The site considered here, on phosphoheptose isomerase from Bacteroidota, poses a problem of mixed chemistry. Polar and charged side chains along a helix lie beside loops that offer a methionine and exposed backbone groups. A nanobody has to cover the greasy parts while supplying partners for the polar groups it takes away from water. All structures and binding outcomes here are computer predictions, not measurements.

Target sequence: MEGYKERLEALIQSKERLYRHLLSQENVNVFESAKDLVVQGLLNGQRVFFCGNGGSFAQAQHLAAELSGRFYMDRPPLAAICLGSSGSMFSAVSNDFGYEEAFAREIQALAQPMDILVVLTTSGLSPNILRAVKMAGEFGMQTLALTSKRATDLLRVAEVAYAVDSEDVARIQEMHLFFGHLLCAQVEAEIFAEPSEDVHGE

Starting nanobody: QVQLQESGGGLVQPGGSLRLSCAASGTDEILKLLGWYRQAPGKERELVASINVRRATMYAESVEGRFTISRDNVKNTLYLQMNSLKPEDTAMYYCRDYKYNSWGQGTQVTVSS

Backbone model:
């Protein structure tokens, strides 16, 4: 008797709770710090590197494109890249040094102190993500983590972290994209907004 | 709850120097990214300088070469050495911790001839 409709209702209520949790003082603080970190880095000539596995890799590509291409505004590109986008580099490094080293090695080749690493990981346990975060720290980069509450080690080491209060991978990724879209919108608005009018959707 | 306390502000003549301090309390963890901000009357708060736990730094263009940010990781204390001060440096100066988005109450710097 309880079937699809009641399952859908439960999922909708779960999403509603997660959206409202973004209004907590803790998450408002996280968002403000994340926005300022990215805005200030880009204005100072730093670059933003996005990183993730699987569905989180697709989201990393998506979010990097919102900055390097455009999002809501017609504006110049912003310095953002998704790690692992060169299949040649990624396959060669994975073959020669191990899959766990591929993102970290790309960071070593491209990044500079105060550049920003944005990691998207639902578990916070992927060895190649953790190796990338470690390399970023050694290079003097800043780490912004989009993750979940169970990622205790990543939450400890990241400069700023959004932790979704869920164990459901799909819901976590949906909240990561929501947060990431909001972040990209606020970043481009803050860098390029003209004072003469408010833009719809801020 | 991280609490931040600024000190060292005051009145100084153009060309003078001041050293600001910010002490962090309410935590035993080393705060990884810290910054100094300022807000002049009628203006928005702006970043002055930031420093991470590896002591990599970033400076606003208007202060580069004149201001030096530093930190003591053992004491969780942030410093700003301000040299060659100008009237346009007059502002309330705040320290910030990015992890918790914590701000101090501010310390006034006034540069006036």
């Amino acid at each position: 008797m309880e079937g699809y409709k009641e399952r859908l209702e439960a999922l909708i209520q779960s999403k509603e709770r997660l959206y409202r949790h973004l209004l907590s003082q803790e998450n408002v603080n996280v968002f403000e710090s994340a926005k300022d970190l990215v805005v200030q880095g880009l204005l100072n000539g730093q670059r933003v590197f996005f990183c993730g596995n699987g569905g989180s890799f697709a989201q990393a590509q998506h979010l990097a494109a919102e900055l390097s291409g455009r999002f809501y505004m017609d504006r110049p590109p912003l310095a953002a890249i998704c790690l692992g986008s060169s299949g040649s580099m990624f396959s060669a490094v994975s073959n020669d040094f191990g899959y766990e080293e591929a993102f970290a090695r790309e960071i070593q080749a491209l990044a500079q102190p105060m550049d920003i690493l944005v990691v998207l990981t639902t578990s916070g346990l992927s060895p190649n993500i953790l190796r990338a975060v470690k390399m970023a720290g050694e290079f003097g980069m800043q780490t912004l983590a989009l993750t979940s509450k169970r990622a205790t080690d990543l939450l400890r080491v990241a400069e700023v972290a959004y932790a979704v209060d869920s164990e459901d991978v799909a819901r976590i990724q949906e909240m990561h994209l929501f947060f990431g879209h909001l972040l990209c919108a606020q970043v481009e608005a803050e860098i390029f907004a003209e004072p003469s009018e408010d833009v719809h959707g801020e | 709850q991280v609490q931040l306390q600024e000190s060292g502000g005051g009145l100084v003549q153009p060309g003078g120097s001041l050293r600001l301090s910010c002490a962090a309390s309410g935590t035993d963890e080393i705060l990884k990214l810290l910054g100094w901000y300022r807000q002049a009357p009628g203006k928005e708060r702006e970043l002055v300088a930031s420093i991470n736990v590896r002591r990599a730094t970033m400076y606003a263009e208007s202060v580069e070469g004149r201001f030096t940010i530093s930190r003591d990781n053992v004491k969780n204390t942030l410093y700003l050495q301000m040299n060659s001060l100008k009237p346009e440096d007059t502002a309330m100066y705040y320290c910030r911790d990015y992890k918790y988005n914590s701000w101090g109450q501010g310390t006034q710097v006034t540069v006036s001839s």

Residues are numbered sequentially along each chain, not by an antibody scheme. Each round alters the reference, meaning the best design so far, and is compared with it.

In the binder's CDR3, Asn101 rests against target Asn29 and hydrogen bonds to it. Would the N101H variant be predicted to bind less well than the reference? Yes, far less well. No reliable pose emerges, perhaps because the bulkier ring cannot reproduce the small amide's fit.

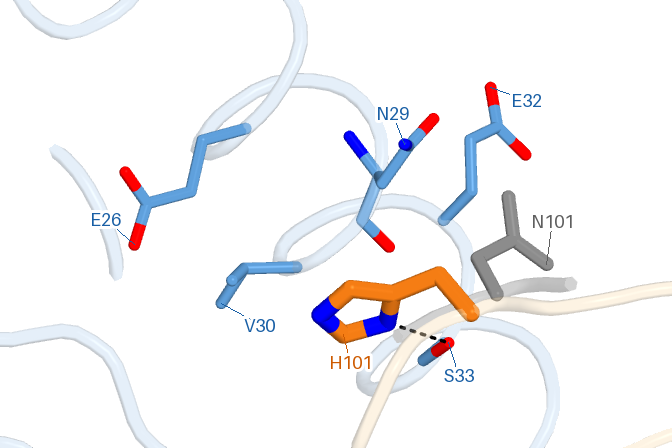
N101H near target Asn29 and Ser33, with the old side chain gray, the new one orange and target residues blue. Throughout, dashed lines are the polar contacts of just the one model drawn; the text goes by what most predictions agree on, which may be fewer bonds.

Arg54 in CDR2 hydrogen bonds to the backbone of target Gly137 and lies against target Gly140. Does R54S lose or gain predicted affinity? It gains, and becomes the reference. Serine keeps the bond to Gly137 without the Gly140 contact, suggesting that a short polar group can serve here with less flexibility to give up.

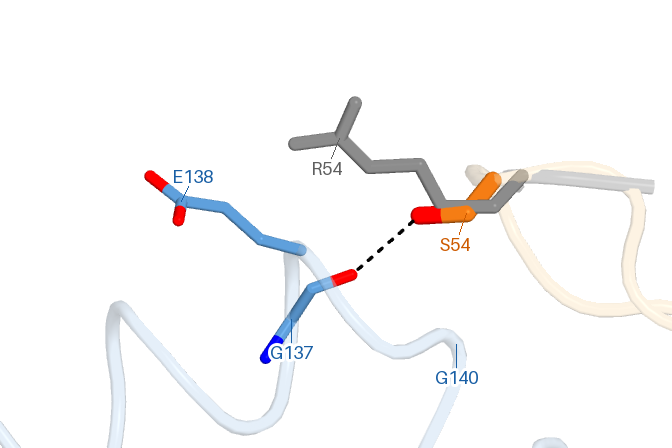
R54S beside target Gly137, Glu138 and Gly140.

Binder Met58 in CDR2 touches target Gln40, Asn44 and Met114. In CDR3, Arg96 forms a salt bridge with target Asp36, and Tyr98 lies on target Ser33, bonding to it through its backbone. Could M58T, R96I and Y98N together tighten the modelled hold? No, it is much looser, with no dependable pose. Losing a charge pair and shrinking two side chains could each hurt, and their effects cannot be separated.

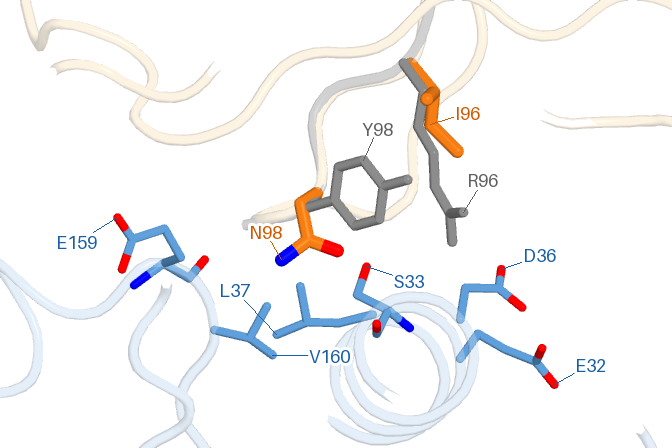
Y98N and R96I laid onto the reference's pose, near target Ser33, Asp36 and Leu37.

Ile30 in CDR1 has no steady target contact, Ser54 bonds to the backbone of target Gly137, and Tyr100 in CDR3 grazes target Asn29. Do I30V, S54R and Y100L together reduce predicted affinity? No, it seems to increase, and all three are carried forward. Val30 stays clear of the target and Leu100 still only grazes Asn29. The restored Arg54 lies against target Glu138 and Gly140 and bonds to the Glu138 backbone, while binder Lys99 adds a bond to the backbone of target Ala158. Since this design differs from the start only by I30V and Y100L, that pair presumably helps, though neither is tested alone.

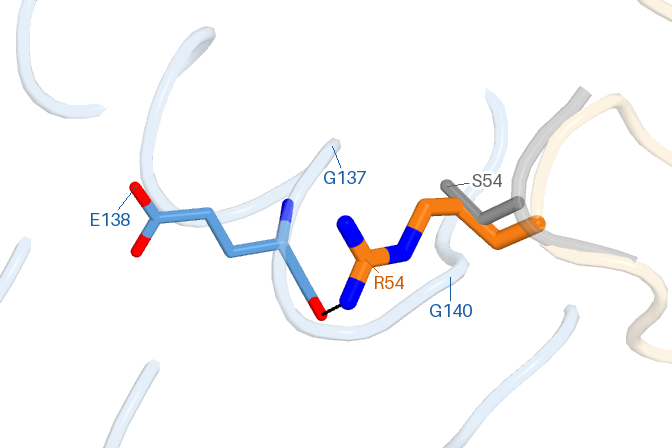
S54R beside target Gly137, Glu138 and Gly140.

In CDR1, Lys32 touches target Val157 and Glu159, and Leu33 touches target Gln142 and Glu159. Lys99 in CDR3 bonds to the backbone of target Leu155, Arg156 and Ala158. Is predicted binding up, down or flat after K32R, L33F and K99R? Far down, and no pose is convincing. Charge is conserved, but all three side chains grow, so crowding is a plausible cause.

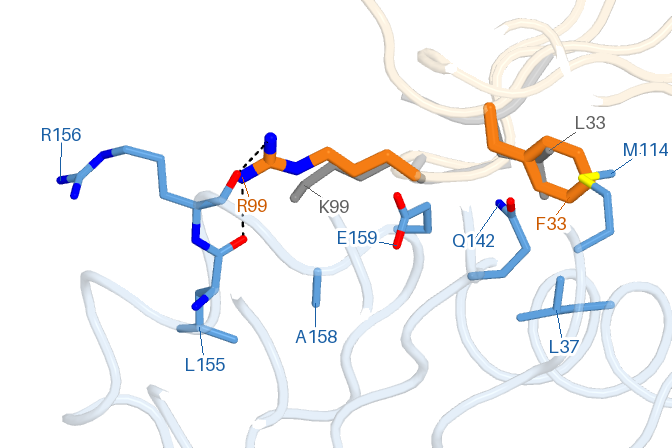
K99R and L33F near target Gln142, Leu155, Arg156, Ala158 and Glu159.

Binder Met58 still sits against target Gln40, Asn44 and Met114. Would M58L be expected to bind less well? No, it would bind better, and it becomes the reference. Leucine keeps Asn44 and Met114 and trades Gln40 for target Gln46, while the backbone of binder Leu100 gains a hydrogen bond to target Asn29. A branched, less flexible hydrophobic side chain may settle more readily against this methionine and its neighboring amides.

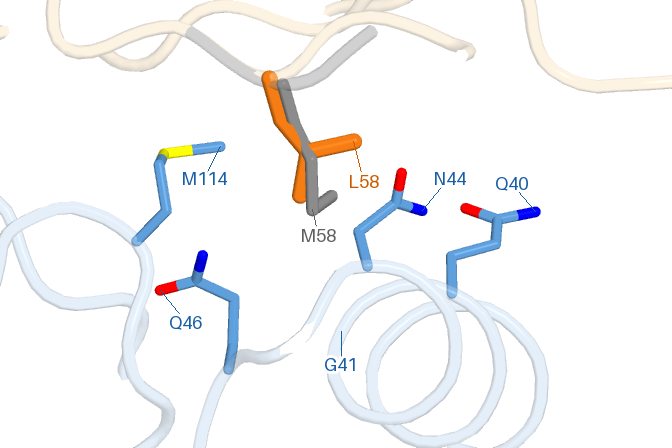
M58L among target Gln40, Asn44, Gln46 and Met114.

Binder Tyr98 now hydrogen bonds to target Gln40 as well as keeping both its contacts with target Ser33. Does Y98R lose or gain affinity in the prediction? It loses heavily, leaving no trustworthy pose. Arginine can donate hydrogen bonds, but its flexible, charged chain is probably a poor stand-in for an aromatic ring against this helix.

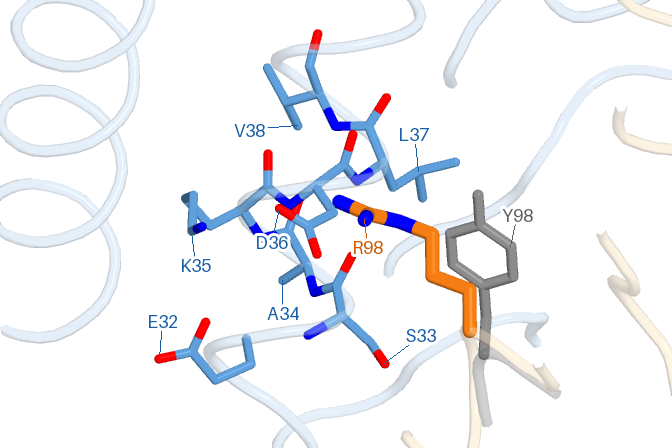
Y98R laid onto the reference's pose, near target Ser33, Asp36 and Leu37.

Val53 in CDR2 makes no lasting contact with the target. Could V53K give a tighter computed hold? No, a looser one. Lysine makes no lasting contact either, yet binder Leu33 loses target Glu159 and binder Leu100 loses its bond to target Asn29. The effect looks indirect, possibly through a change in loop shape.

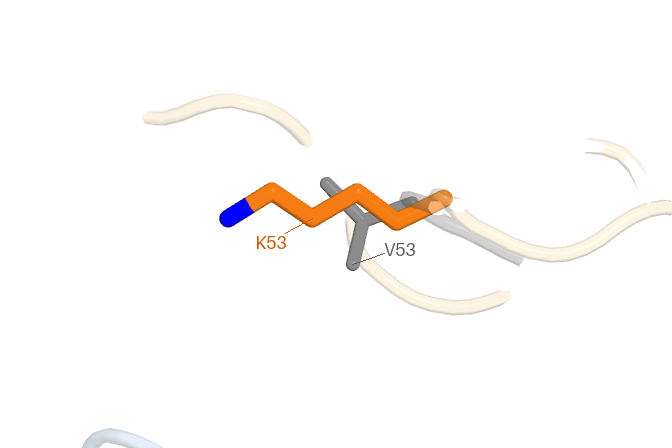
V53K, with no target residue close enough to be drawn.

Binder Lys32 lies against target Val157 and Glu159, Ser50 in CDR2 brushes target Met114, and Asn101 touches target Asn29. Do K32N, S50Y and N101D reduce the predicted affinity? Yes, it seems to fall sharply, and the model finds no secure placement. The set removes a positive charge near a glutamate, adds a negative one and introduces a large ring; any of these might be responsible.

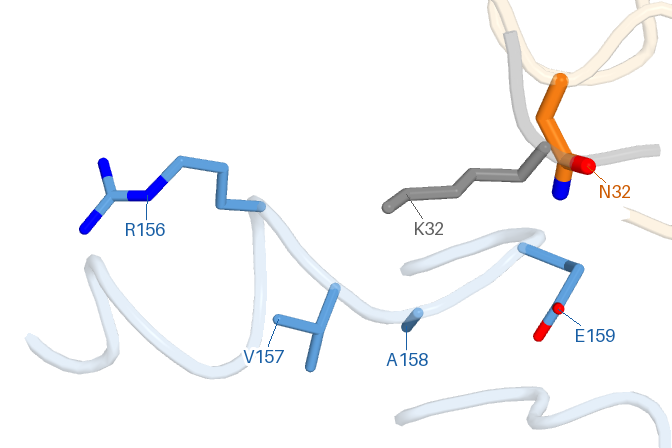
K32N laid onto the reference's pose, near target Val157 and Glu159.

Binder Ser50 makes only glancing contact with target Met114. Is modelled binding up, down or flat after S50P alone? Far down. Proline does nestle against Met114 and binder Tyr98 gains packing on target Gln40, although binder Asn52 loses target Gln142. These contacts hardly explain so large a drop; proline may strain the strand leading into CDR2.

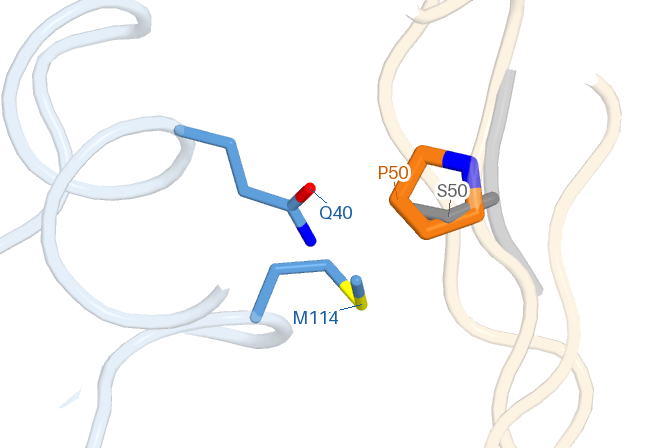
S50P near target Gln40 and Met114.

Thr57 in CDR2 skims target Met114, Tyr98 engages target Ser33 and Gln40, and the Leu100 backbone bonds to target Asn29. Would a variant with T57Y, Y98Q and L100N bind less well in the model? Yes, much less well, with no credible pose. Losing the ring at 98 is a reasonable suspect given Y98R, but the other substitutions may contribute.

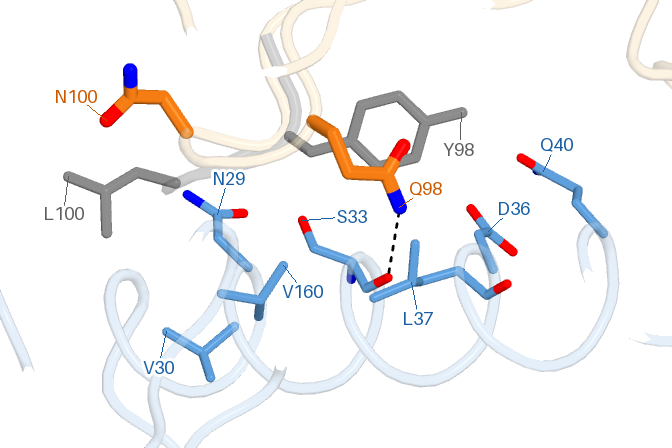
Y98Q and L100N near target Asn29, Ser33, Leu37 and Gln40.

Asn52 in CDR2 contacts target Met114 and Gln142 and hydrogen bonds to the backbone of target Gly140. Does N52F lose or gain predicted affinity? It loses a great deal, and its placement is uncertain. Phenylalanine might seem suited to a neighboring methionine, but its side chain cannot make that hydrogen bond and probably needs too much room.

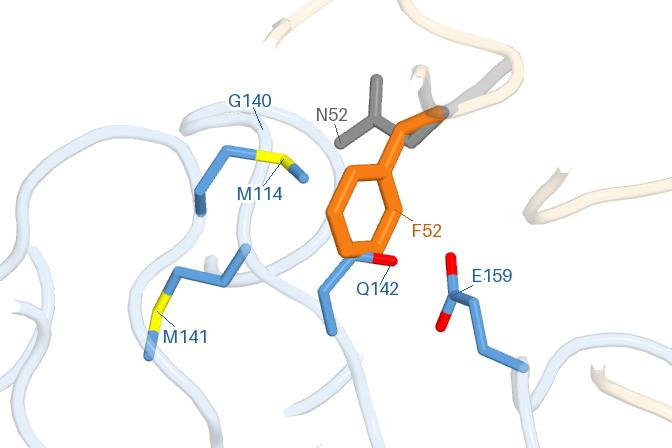
N52F laid onto the reference's pose, near target Met114, Gly140 and Gln142.

In the current reference, binder Arg54 simply lies against target Gly140. Could R54L tighten the predicted hold? No, it loosens greatly. Leucine only skims target Gly137, Glu138 and Gly140, while binder Leu33 loses target Glu159 and binder Asn52 loses target Gln142. Both serine and arginine have bonded to the backbone here in earlier models, so this exposed helix end probably prefers a polar neighbor.

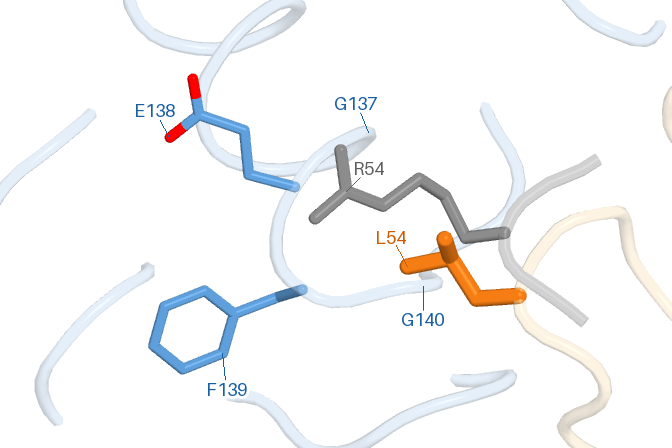
R54L beside target Gly137, Glu138 and Gly140.

Binder Asn52 sits against target Met114 and Gln142, bonded to the Gly140 backbone. Does N52R reduce the computed affinity? Yes, it seems to drop steeply, with no settled pose. Arginine has hydrogen bond donors to spare, so together with N52F this suggests that compact size matters here.

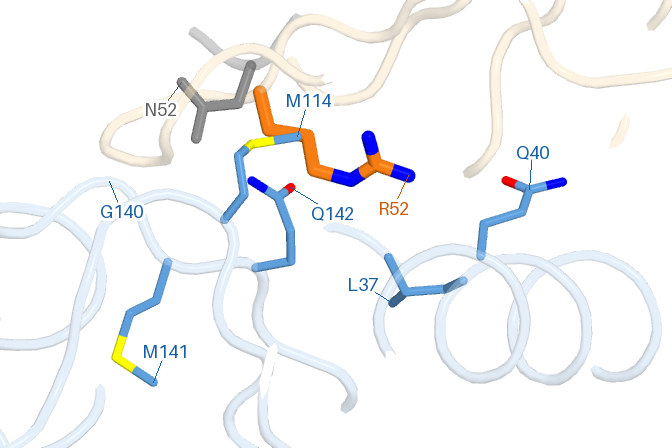
N52R laid onto the reference's pose, near target Met114, Gly140 and Gln142.

Binder Leu33 touches target Gln142 and Glu159, Thr57 brushes target Met114, and Lys99 bonds to the backbone of target Leu155, Arg156 and Ala158. Is predicted binding up, down or flat after L33Y, T57M and K99Y? Far down, without a reliable pose. Tyrosine is unlikely to reach several carbonyls as lysine's ammonium group can, and a ring at 33 may crowd the interface, but neither effect is isolated.

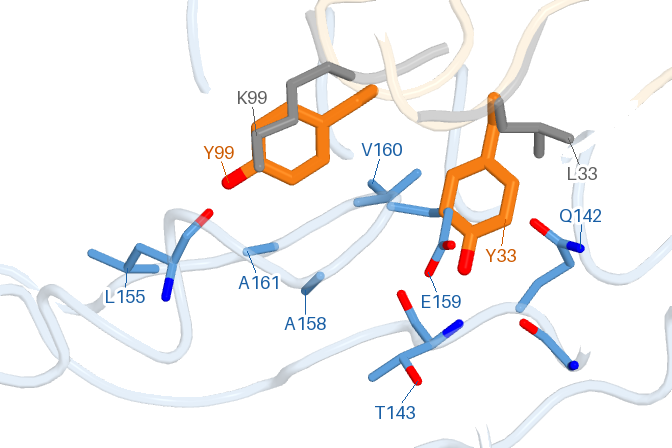
K99Y and L33Y laid onto the reference's pose, near target Gln142, Leu155, Ala158 and Glu159.

Binder Tyr98 spans target Ser33 and Gln40, hydrogen bonding to both. Would Y98L be predicted to bind less well? Yes, far less well, and no pose is dependable. With both leucine and arginine faring poorly, the position seems to need more than hydrophobicity or polarity alone, perhaps tyrosine's flat ring tipped with a hydroxyl.

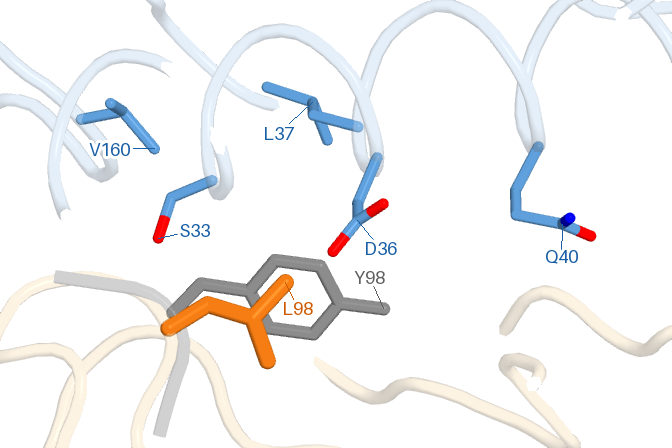
Y98L near target Ser33, Leu37 and Gln40.

The best design overall comes from the M58L round and differs from the start by I30V, M58L and Y100L. It is predicted to bind far better than the start, with a confidently modelled interface.

Final nanobody: QVQLQESGGGLVQPGGSLRLSCAASGTDEVLKLLGWYRQAPGKERELVASINVRRATLYAESVEGRFTISRDNVKNTLYLQMNSLKPEDTAMYYCRDYKLNSWGQGTQVTVSS

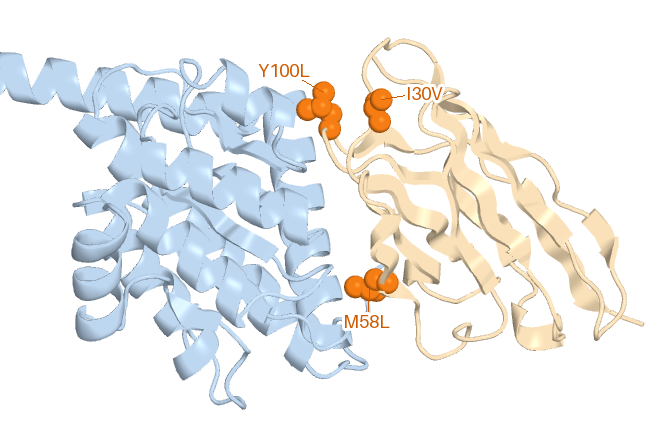
The whole final complex, with the target pale blue, the binder pale orange and the side chains that differ from the start as orange spheres.

Along the target's helix, the predictions favor binder Tyr98 against Ser33 and Gln40, and asparagine over histidine at binder position 101 beside Asn29. Around target Met114, they favor leucine at binder position 58 and a compact, hydrogen-bonding Asn52, with a polar residue at 54 facing the backbone near target Gly140.

The best model also retains binder Arg96 paired with target Asp36, Lys99 bonded to the target backbone, and Lys32 and Leu33 beside target Glu159, although these are changed only in groups. Binder framework residues Tyr37 and Leu47 meet target Gln40 and are untested. The predictions argue against bulk at binder position 52, leucine at 54, proline at 50, lysine at 53 and giving up the tyrosine at 98. What they favor is modest reshaping of hydrophobic side chains around a largely preserved set of polar contacts.